# Changing a minibinder against a flavodoxin-like protein

The target is a flavodoxin-like domain-containing protein from Lachnospiraceae.

Target sequence: MKYAVVYDSPTGNTKILAEEIKSCMDGQNGSTEECLYFGEPVPDEGFMEKLSEAEMIFAGFWTDKGDSGAKLAGFLESLHSSRVFLFGTAGFGGSEEYFSRILERVVSHLPSDNTVAGRYMCQGKMPMTVRKRYEAMLEQDPEDKRMKAMIDNFDRALSHPDSADLEKLRSILSAL

Starting minibinder: QELSEVVEKALESIKNNDSSDEIEAKLIGFDPKDILKYLKKQDSKEADFLFIFVLMMYFKTYQ

Backbone model:
């Protein structure tokens, strides 16, 4: 199978997932998989022509205000008649409903002639400046339950994406 | 516009799965701390989403 992995990963979290996808595809029985492209979107016709040969496009996003980042959204909007696997990371990992809503927004960028072959999200680590911001807000209102939960979430996210996240991803990929 | 009206409109936009730009436009001009404080009165999935949204929109220095 000819495939491509196209991702936007300013902090590196989504790149960890992208690398695992490539490792899984290259290591499967019958190693007939061909990676046509691995990297960030490139806005030129040579890039899009190469992607037209892909039987599967793995598209990776980081979460920006409940949606993908603009770079990946623009890439998704340019896709036609493609099979797409969506993968992404978010700093907040408190519910499957949160991930589902983000994925619905991300899918909305794909023209309707595309097929969503699968999807996966996990938590990703955030920089310490985020925790400092949350701590400052909690100092102003020490009984803020949501802010306490955001600090707890930050601390859980520090190890993510982790080996369990990658194993779930591999399990989903093996079932394609 | 009153803060309460703006927050309630943003919550409705979230319920209707409106775009992030549409949600953000409703919140422009309001202090994020006041929005987050108002949300303490709300116990809904939409309020949880909006809380995270406001943190990312106004305090996005961590990205």
């Amino acid at each position: 199978m000819k495939y491509a992995v196209v991702y936007d990963s300013p902090t590196g979290n989504t790149k960890i997932l992208a690398e695992e996808i490539k490792s899984c595809m290259d290591g499967q029985n019958g190693s007939t998989e061909e990676c046509l492209y691995f990297g960030e979107p490139v806005p030129d016709e040579g890039f899009m022509e190469k992607l037209s040969e892909a039987e599967m496009i793995f598209a990776g996003f980081w979460t920006d205000k409940g949606d993908s980042g603009a770079k990946l959204a623009g890439f998704l909007e340019s896709l036609h008649s493609s099979r797409v696997f969506l993968f992404g990371t978010a700093g907040f990992g408190g519910s499957e409903e949160y991930f589902s809503r983000i994925l619905e927004r991300v899918v909305s960028h794909l023209p309707s002639d595309n097929t969503v072959a699968g999807r996966y999200m996990c938590q990703g680590k955030m920089p310490m400046t985020v925790r400092k911001r949350y701590e400052a807000m909690l100092e102003q209102d020490p009984e803020d339950k949501r802010m306490k939960a955001m600090i707890d979430n930050f601390d859980r996210a520090l190890s993510h994406p982790d080996s369990a996240d990658l194993e779930k991803l591999r399990s989903i990929l093996s079932a394609l | 516009q009153e803060l309460s009206e703006v927050v309630e409109k943003a919550l409705e936009s979230i319920k209707n799965n409106d775009s992030s730009d549409e949600i953000e436009a409703k919140l422009i001009g309001f202090d994020p701390k006041d929005i987050l404080k108002y949300l303490k009165k709300q116990d809904s999935k939409e309020a949880d989403f909006l809380f995270i949204f406001v943190l990312m929109m106004y305090f996005k220095t961590y990205q």

The structures and the shifts in binding described here are all computer predictions; nothing was measured in a lab.

## 1. Q to Y at position 42

Q42 sits in the loop before the binder's fourth helix. Its backbone hydrogen-bonds to the target's R146, while its side chain has no listed contact of its own. The change puts an aromatic ring there.

The mutant is predicted to bind better than the starting design, and it becomes the parent. The backbone bond to R146 is still there, and M56 loses its contact with the target's T63. Nothing in these contacts explains the gain.

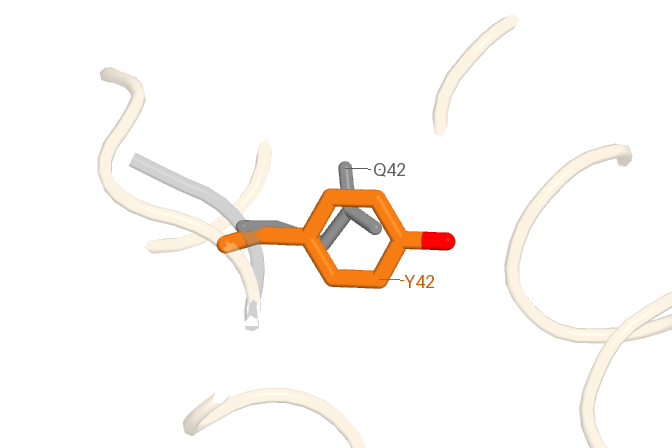
Q to Y at binder position 42, with the old side chain gray and the new one orange; no target residue, which would be blue, is close enough to be drawn. These views use one predicted model apiece and draw its polar contacts as dashes; the text goes by what most predictions agree on, which may be fewer bonds.

## 2. M to A at position 57

M57, on helix 4, lies against the target's K65. Alanine keeps the position nonpolar but removes most of the side chain.

This mutant ranks lower, so the parent stays. A57 still meets K65, but nearby contacts go: N17's backbone bond to R105, I52 against M150, and M56 against K65. Alanine is probably too small to fill the space methionine held.

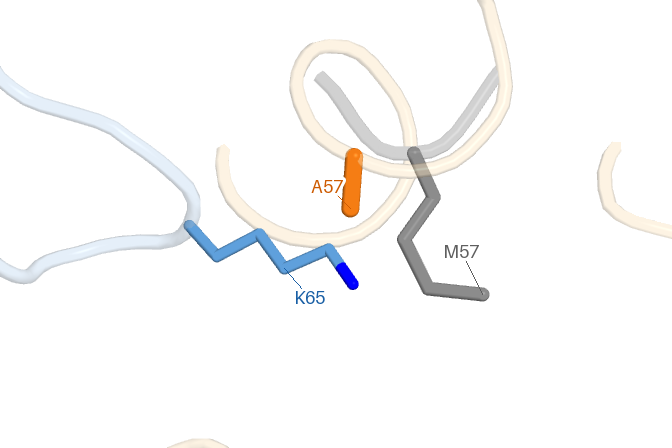
M to A at binder position 57, beside the target's K65.

## 3. K to G at position 33, F to H at position 49

K33, on helix 3, only grazes the target's M137 and Q140. F49, on helix 4, has a fuller role, with its ring against G66, Y98 and R101. One change removes a side chain and the other swaps in a smaller, more polar ring.

The pair is expected to make little difference, and the parent is kept. G33 touches nothing steadily, and H49 keeps only Y98. Meanwhile N17 gains a side-chain bond to the backbone of R101 and contact with R105, which may offset the losses.

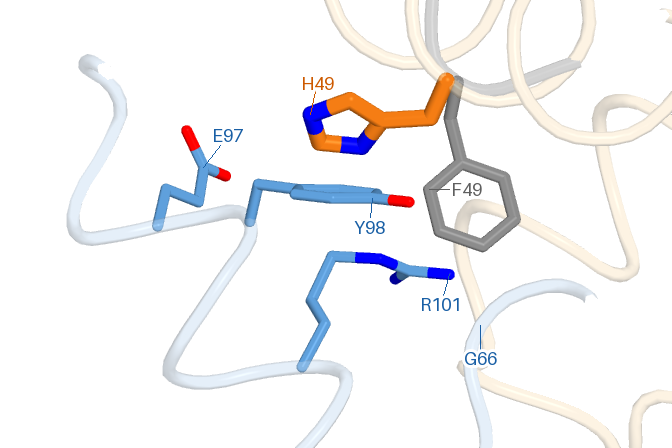
F to H at binder position 49, near the target's G66, E97, Y98 and R101.

## 4. F to M at position 51

F51, on helix 4, rests its ring on the target's R146, M147 and M150. Methionine is also nonpolar, but flexible and without a ring.

The mutant is predicted to bind far worse, and the parent stands. M51 still reaches R146 and M150 but loses M147. Since both residues are greasy, the drop suggests that the aromatic ring itself matters here.

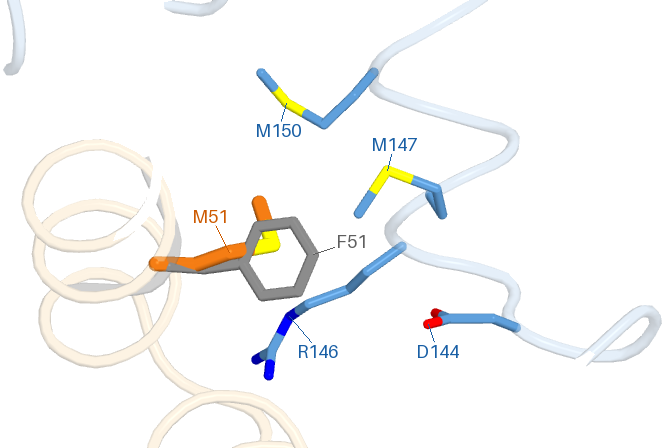
F to M at binder position 51, near the target's D144, R146, M147 and M150.

## 5. E to K at position 24, M to Q at position 56

E24, on helix 2, forms a salt bridge with the target's K65. M56, on helix 4, lies against D64 and the same K65. The first change reverses a charge; the second replaces a greasy side chain with a polar one.

Together they leave the ranking about where it was, and the parent remains. K24 has no steady contact, as expected for a positive charge facing K65. Q56 hydrogen-bonds to K65's backbone. Elsewhere, E46 gains a salt bridge with R101, and the backbone bond to R105 passes from N17 to D18. The pair can't show whether one change offsets the other.

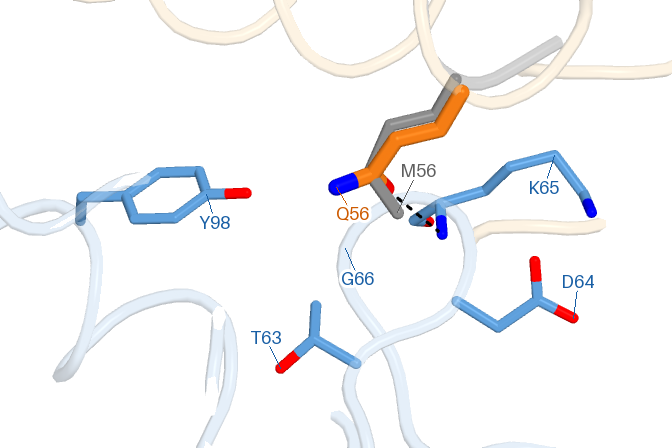
M to Q at binder position 56, near the target's T63, D64, K65, G66 and Y98.

## 6. F to Y at position 51, M to Q at position 56

The glutamine at 56 returns, this time with E24 intact. F51 again starts against R146, M147 and M150, and tyrosine would keep its ring while adding a hydroxyl.

This mutant ranks higher and becomes the new parent. Y51 keeps all three contacts, adds D144, and hydrogen-bonds to D144 and to the backbone of M147. Q56 bonds to the backbones of K65 and G66. A ring that can also hydrogen-bond plausibly suits this mixed patch, though the two changes are not separated.

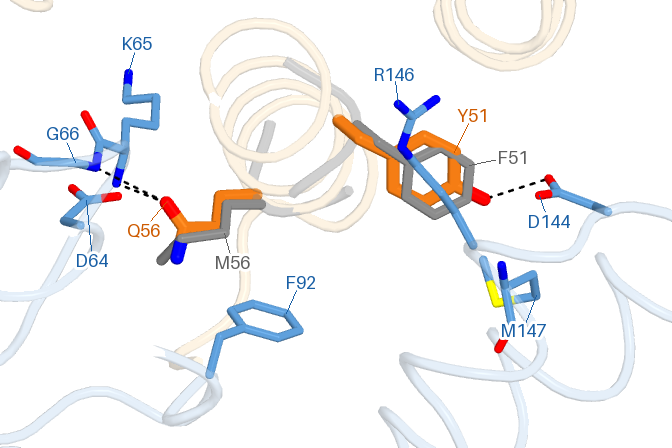
F to Y at position 51 and M to Q at position 56 of the binder, near the target's D64, K65, G66, F92, D144, R146 and M147.

## 7. I to L at position 14

I14, on helix 1, meets the target through its backbone, which hydrogen-bonds to R101. Leucine is the same size, with its branch one carbon further out.

The mutant is predicted to bind about as well as the parent, which is retained. The backbone bond persists, while small contacts shift elsewhere: S20 now bonds to R105, and Y51 loses M150. A swap between two similar greasy residues would be expected to matter little where the backbone makes the contact.

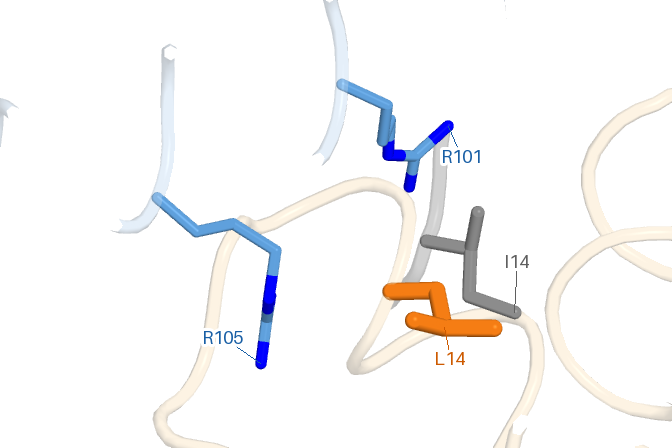
I to L at binder position 14, near the target's R101 and R105.

## 8. Y to E at position 51

Y51 now touches D144, R146, M147 and M150, with hydrogen bonds to D144 and to M147's backbone. Glutamate trades the ring for a negative charge.

The change is expected to hurt badly, and the parent is unchanged. E51 does form a salt bridge with R146, but its contacts with D144 and both methionines vanish. L39's backbone bond to R146 and K40's salt bridge with D141 go too. One charge pair seems a poor replacement for a ring that touches so much.

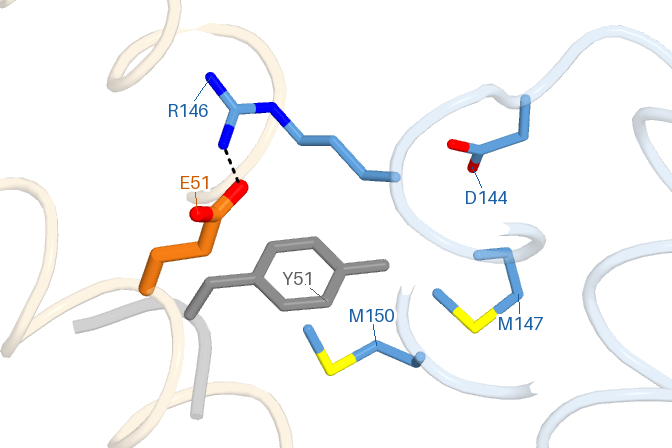
Y to E at binder position 51, near the target's D144, R146, M147 and M150.

## 9. P to K at position 32, F to E at position 49

P32, on helix 3, has no steady contact with the target. F49 lies against G66, Y98, R101 and R105, and glutamate would bring a negative charge to the two arginines.

The mutant ranks level with the parent, which stays in place. K32 still touches nothing steadily. E49 keeps Y98 and forms a salt bridge with R101, which may make up for the ring's lost contacts. K45 loses E97, while N17 gains contact with both arginines.

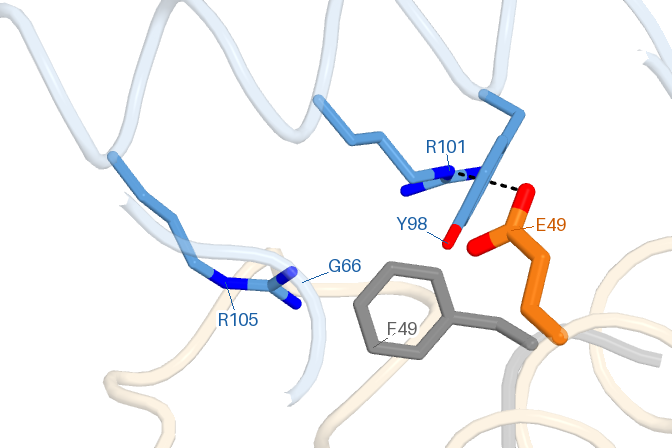
F to E at binder position 49, near the target's G66, Y98, R101 and R105.

## 10. S to D at position 44, I to V at position 52

S44, in the loop before helix 4, just brushes the target's R146. I52, on helix 4, sits against F92, Y98 and M150. Valine is one carbon smaller.

No clear shift is predicted, so the parent carries on. D44 makes no more of R146 than serine did. V52 keeps F92 and M150 but lets go of Y98. Valine is still greasy, which probably explains why so little changes.

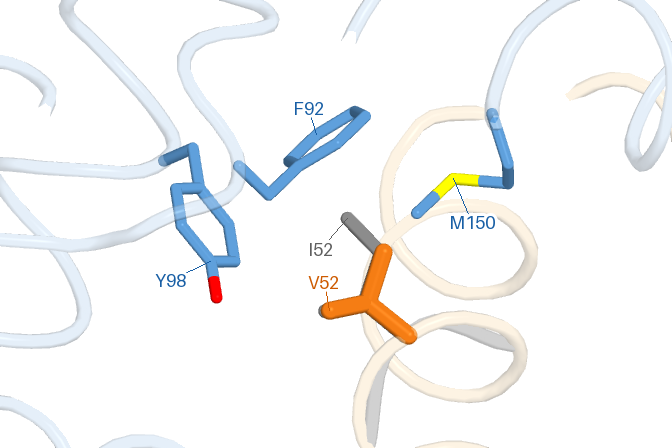
I to V at binder position 52, near the target's F92, Y98 and M150.

## 11. E to Q at position 24, Y to F at position 62

E24 pairs with the target's K65. The binder's Y62, in the tail after helix 4, lies against the target's T11 and W62. Here one change removes a charge and the other a hydroxyl.

The mutant comes out roughly even, and the parent holds. Q24 still touches K65 but has no salt bridge. F62 keeps its neighbors and adds P10, as a plain aromatic ring might beside proline and tryptophan.

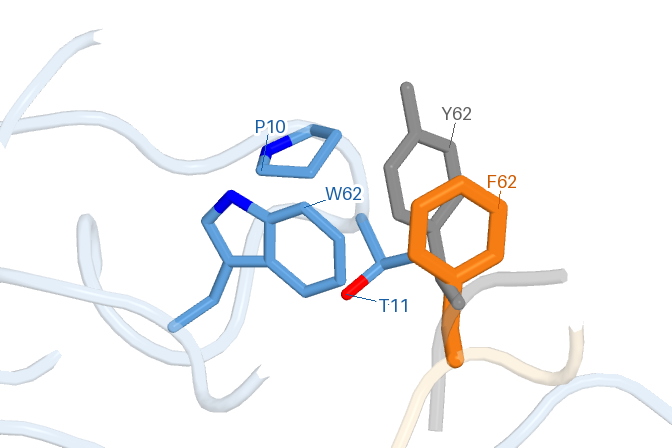
Y to F at binder position 62, near the target's P10, T11 and W62.

## 12. Y to L at position 42, F to W at position 49

Y42 bonds to R146 through its backbone, and F49 covers G66, Y98, R101 and R105. Leucine removes the ring at 42, while tryptophan enlarges the one at 49.

The pair is predicted to bind worse, leaving the parent as it was. L42 keeps the backbone bond. W49 loses R101, and E46 loses its salt bridge with that same arginine. The larger ring may crowd this spot, but the loss at 42 could equally be to blame.

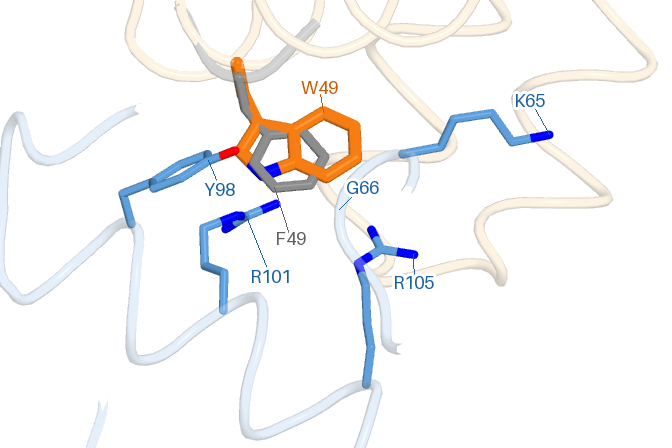
F to W at binder position 49, near the target's K65, G66, Y98, R101 and R105.

## 13. D to E at position 48, F to A at position 53

Both residues are on helix 4. D48 forms a salt bridge with the target's R146, and F53 lies against K65. Glutamate keeps the charge on a longer side chain; alanine removes the ring.

This mutant ranks lower, and the parent is kept. E48 rests against F92 and no longer pairs with R146, while A53 scarcely reaches K65. Both losses could contribute, and the pair doesn't say which weighs more.

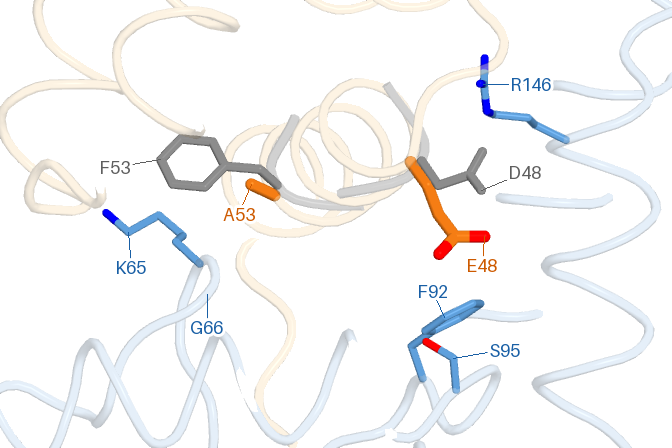
D to E at position 48 and F to A at position 53 of the binder, near the target's K65, G66, F92, S95 and R146.

## 14. F to M at position 59

F59, near the end of helix 4, lies against R133, Y134 and M137. Methionine is the same swap tried earlier at position 51.

Here the mutant and the parent are nearly tied, and the parent stays. M59 keeps R133 and Y134 but loses M137. A greasy side chain seems to be enough at this position, with or without a ring.

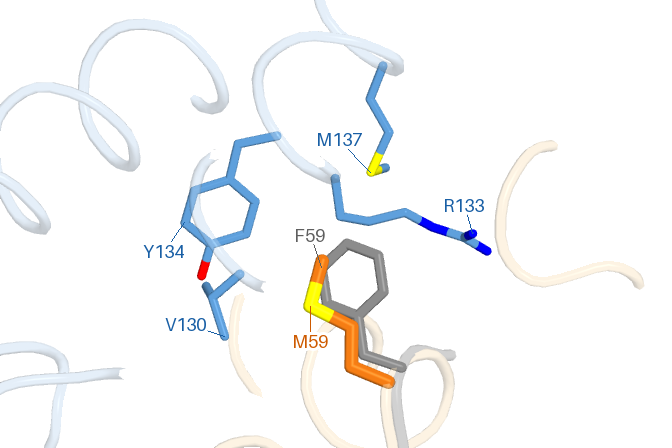
F to M at binder position 59, near the target's V130, R133, Y134 and M137.

## 15. T to I at position 61, Y to K at position 62

Both residues are in the tail. T61 only skims the target's V130, and Y62 lies against T11 and W62. Isoleucine is greasier than threonine; lysine replaces a ring with a long, charged chain.

The mutant is expected to bind better and takes over as parent. I61 now sits firmly against V130, a natural match of two greasy residues. K62 touches P10 and W62, and the neighboring Q63 gains bonds to the backbones of T63 and G91. The two changes share the credit.

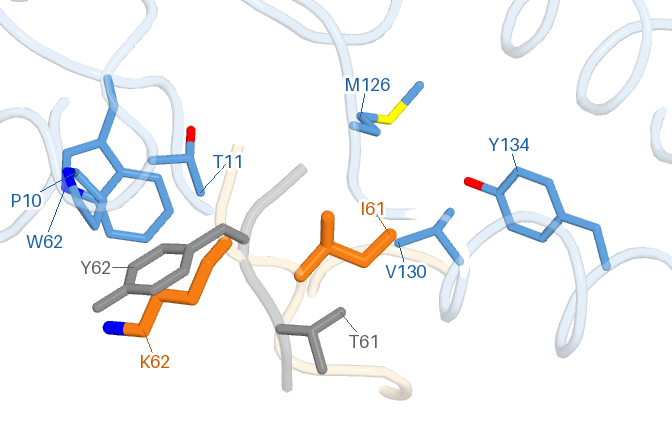
T to I at position 61 and Y to K at position 62 of the binder, near the target's P10, T11, W62, M126, V130 and Y134.

## 16. Q to Y at position 56

Q56 hydrogen-bonds to the backbones of K65 and G66 and to Y98. Tyrosine can also hydrogen-bond, but it is much bulkier.

The change is predicted to hurt, so the parent stands. Y56 bonds to F92's backbone and touches M150, giving up K65, G66 and Y98. Its size probably keeps it from fitting where glutamine does.

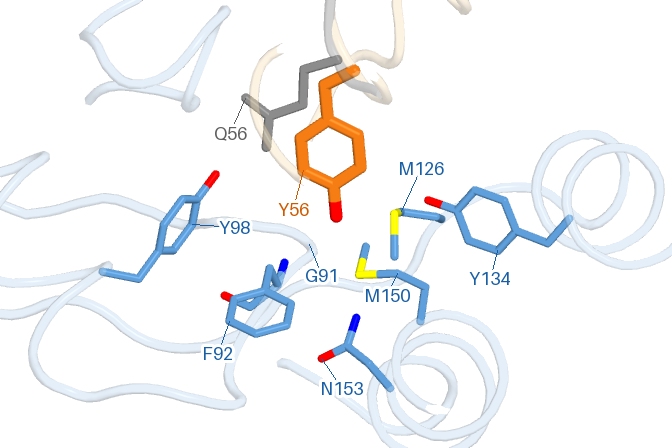
Q to Y at binder position 56, near the target's G91, F92, Y98, M126, Y134, M150 and N153.

## The final design

The best design is the mutant from trial 15. It carries Y42, Y51, Q56, I61 and K62, and is predicted to bind far better than the starting design.

Final minibinder: QELSEVVEKALESIKNNDSSDEIEAKLIGFDPKDILKYLKKYDSKEADFLYIFVLQMYFKIKQ

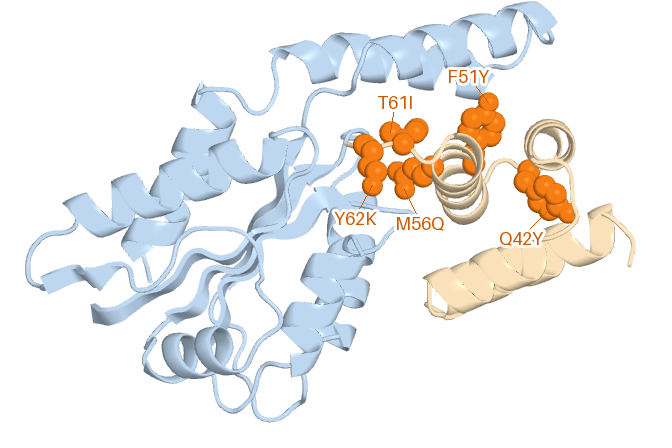
The whole final complex, with the target pale blue, the binder pale orange, and the side chains that differ from the start shown as orange spheres.

## What this target wants from a binder

The predictions put the heart of the interface on helix 4. Position 51 is the most sensitive one tested: it wants an aromatic ring against R146, M147 and M150. Tyrosine is the best choice seen, though it arrived together with Q56. Avoid methionine or glutamate there.

Beside K65, the predictions favor methionine over alanine at 57 and glutamine over tyrosine at 56. Keeping D48 and F53 also looks wise, though they were only changed together. At 42, tyrosine beats glutamine for reasons the contacts don't show.

In the tail, greasy I61 against V130 and K62 beside P10 and W62 are favored as a pair. Positions 14 and 59 accept another greasy residue. Position 49 tolerates histidine or glutamate in paired tests, while tryptophan appeared only in a pair that ranked lower.

The broader lesson is that similar chemistry isn't always enough. Phenylalanine to methionine costs a great deal at 51 and almost nothing at 59, so each position needs its own test.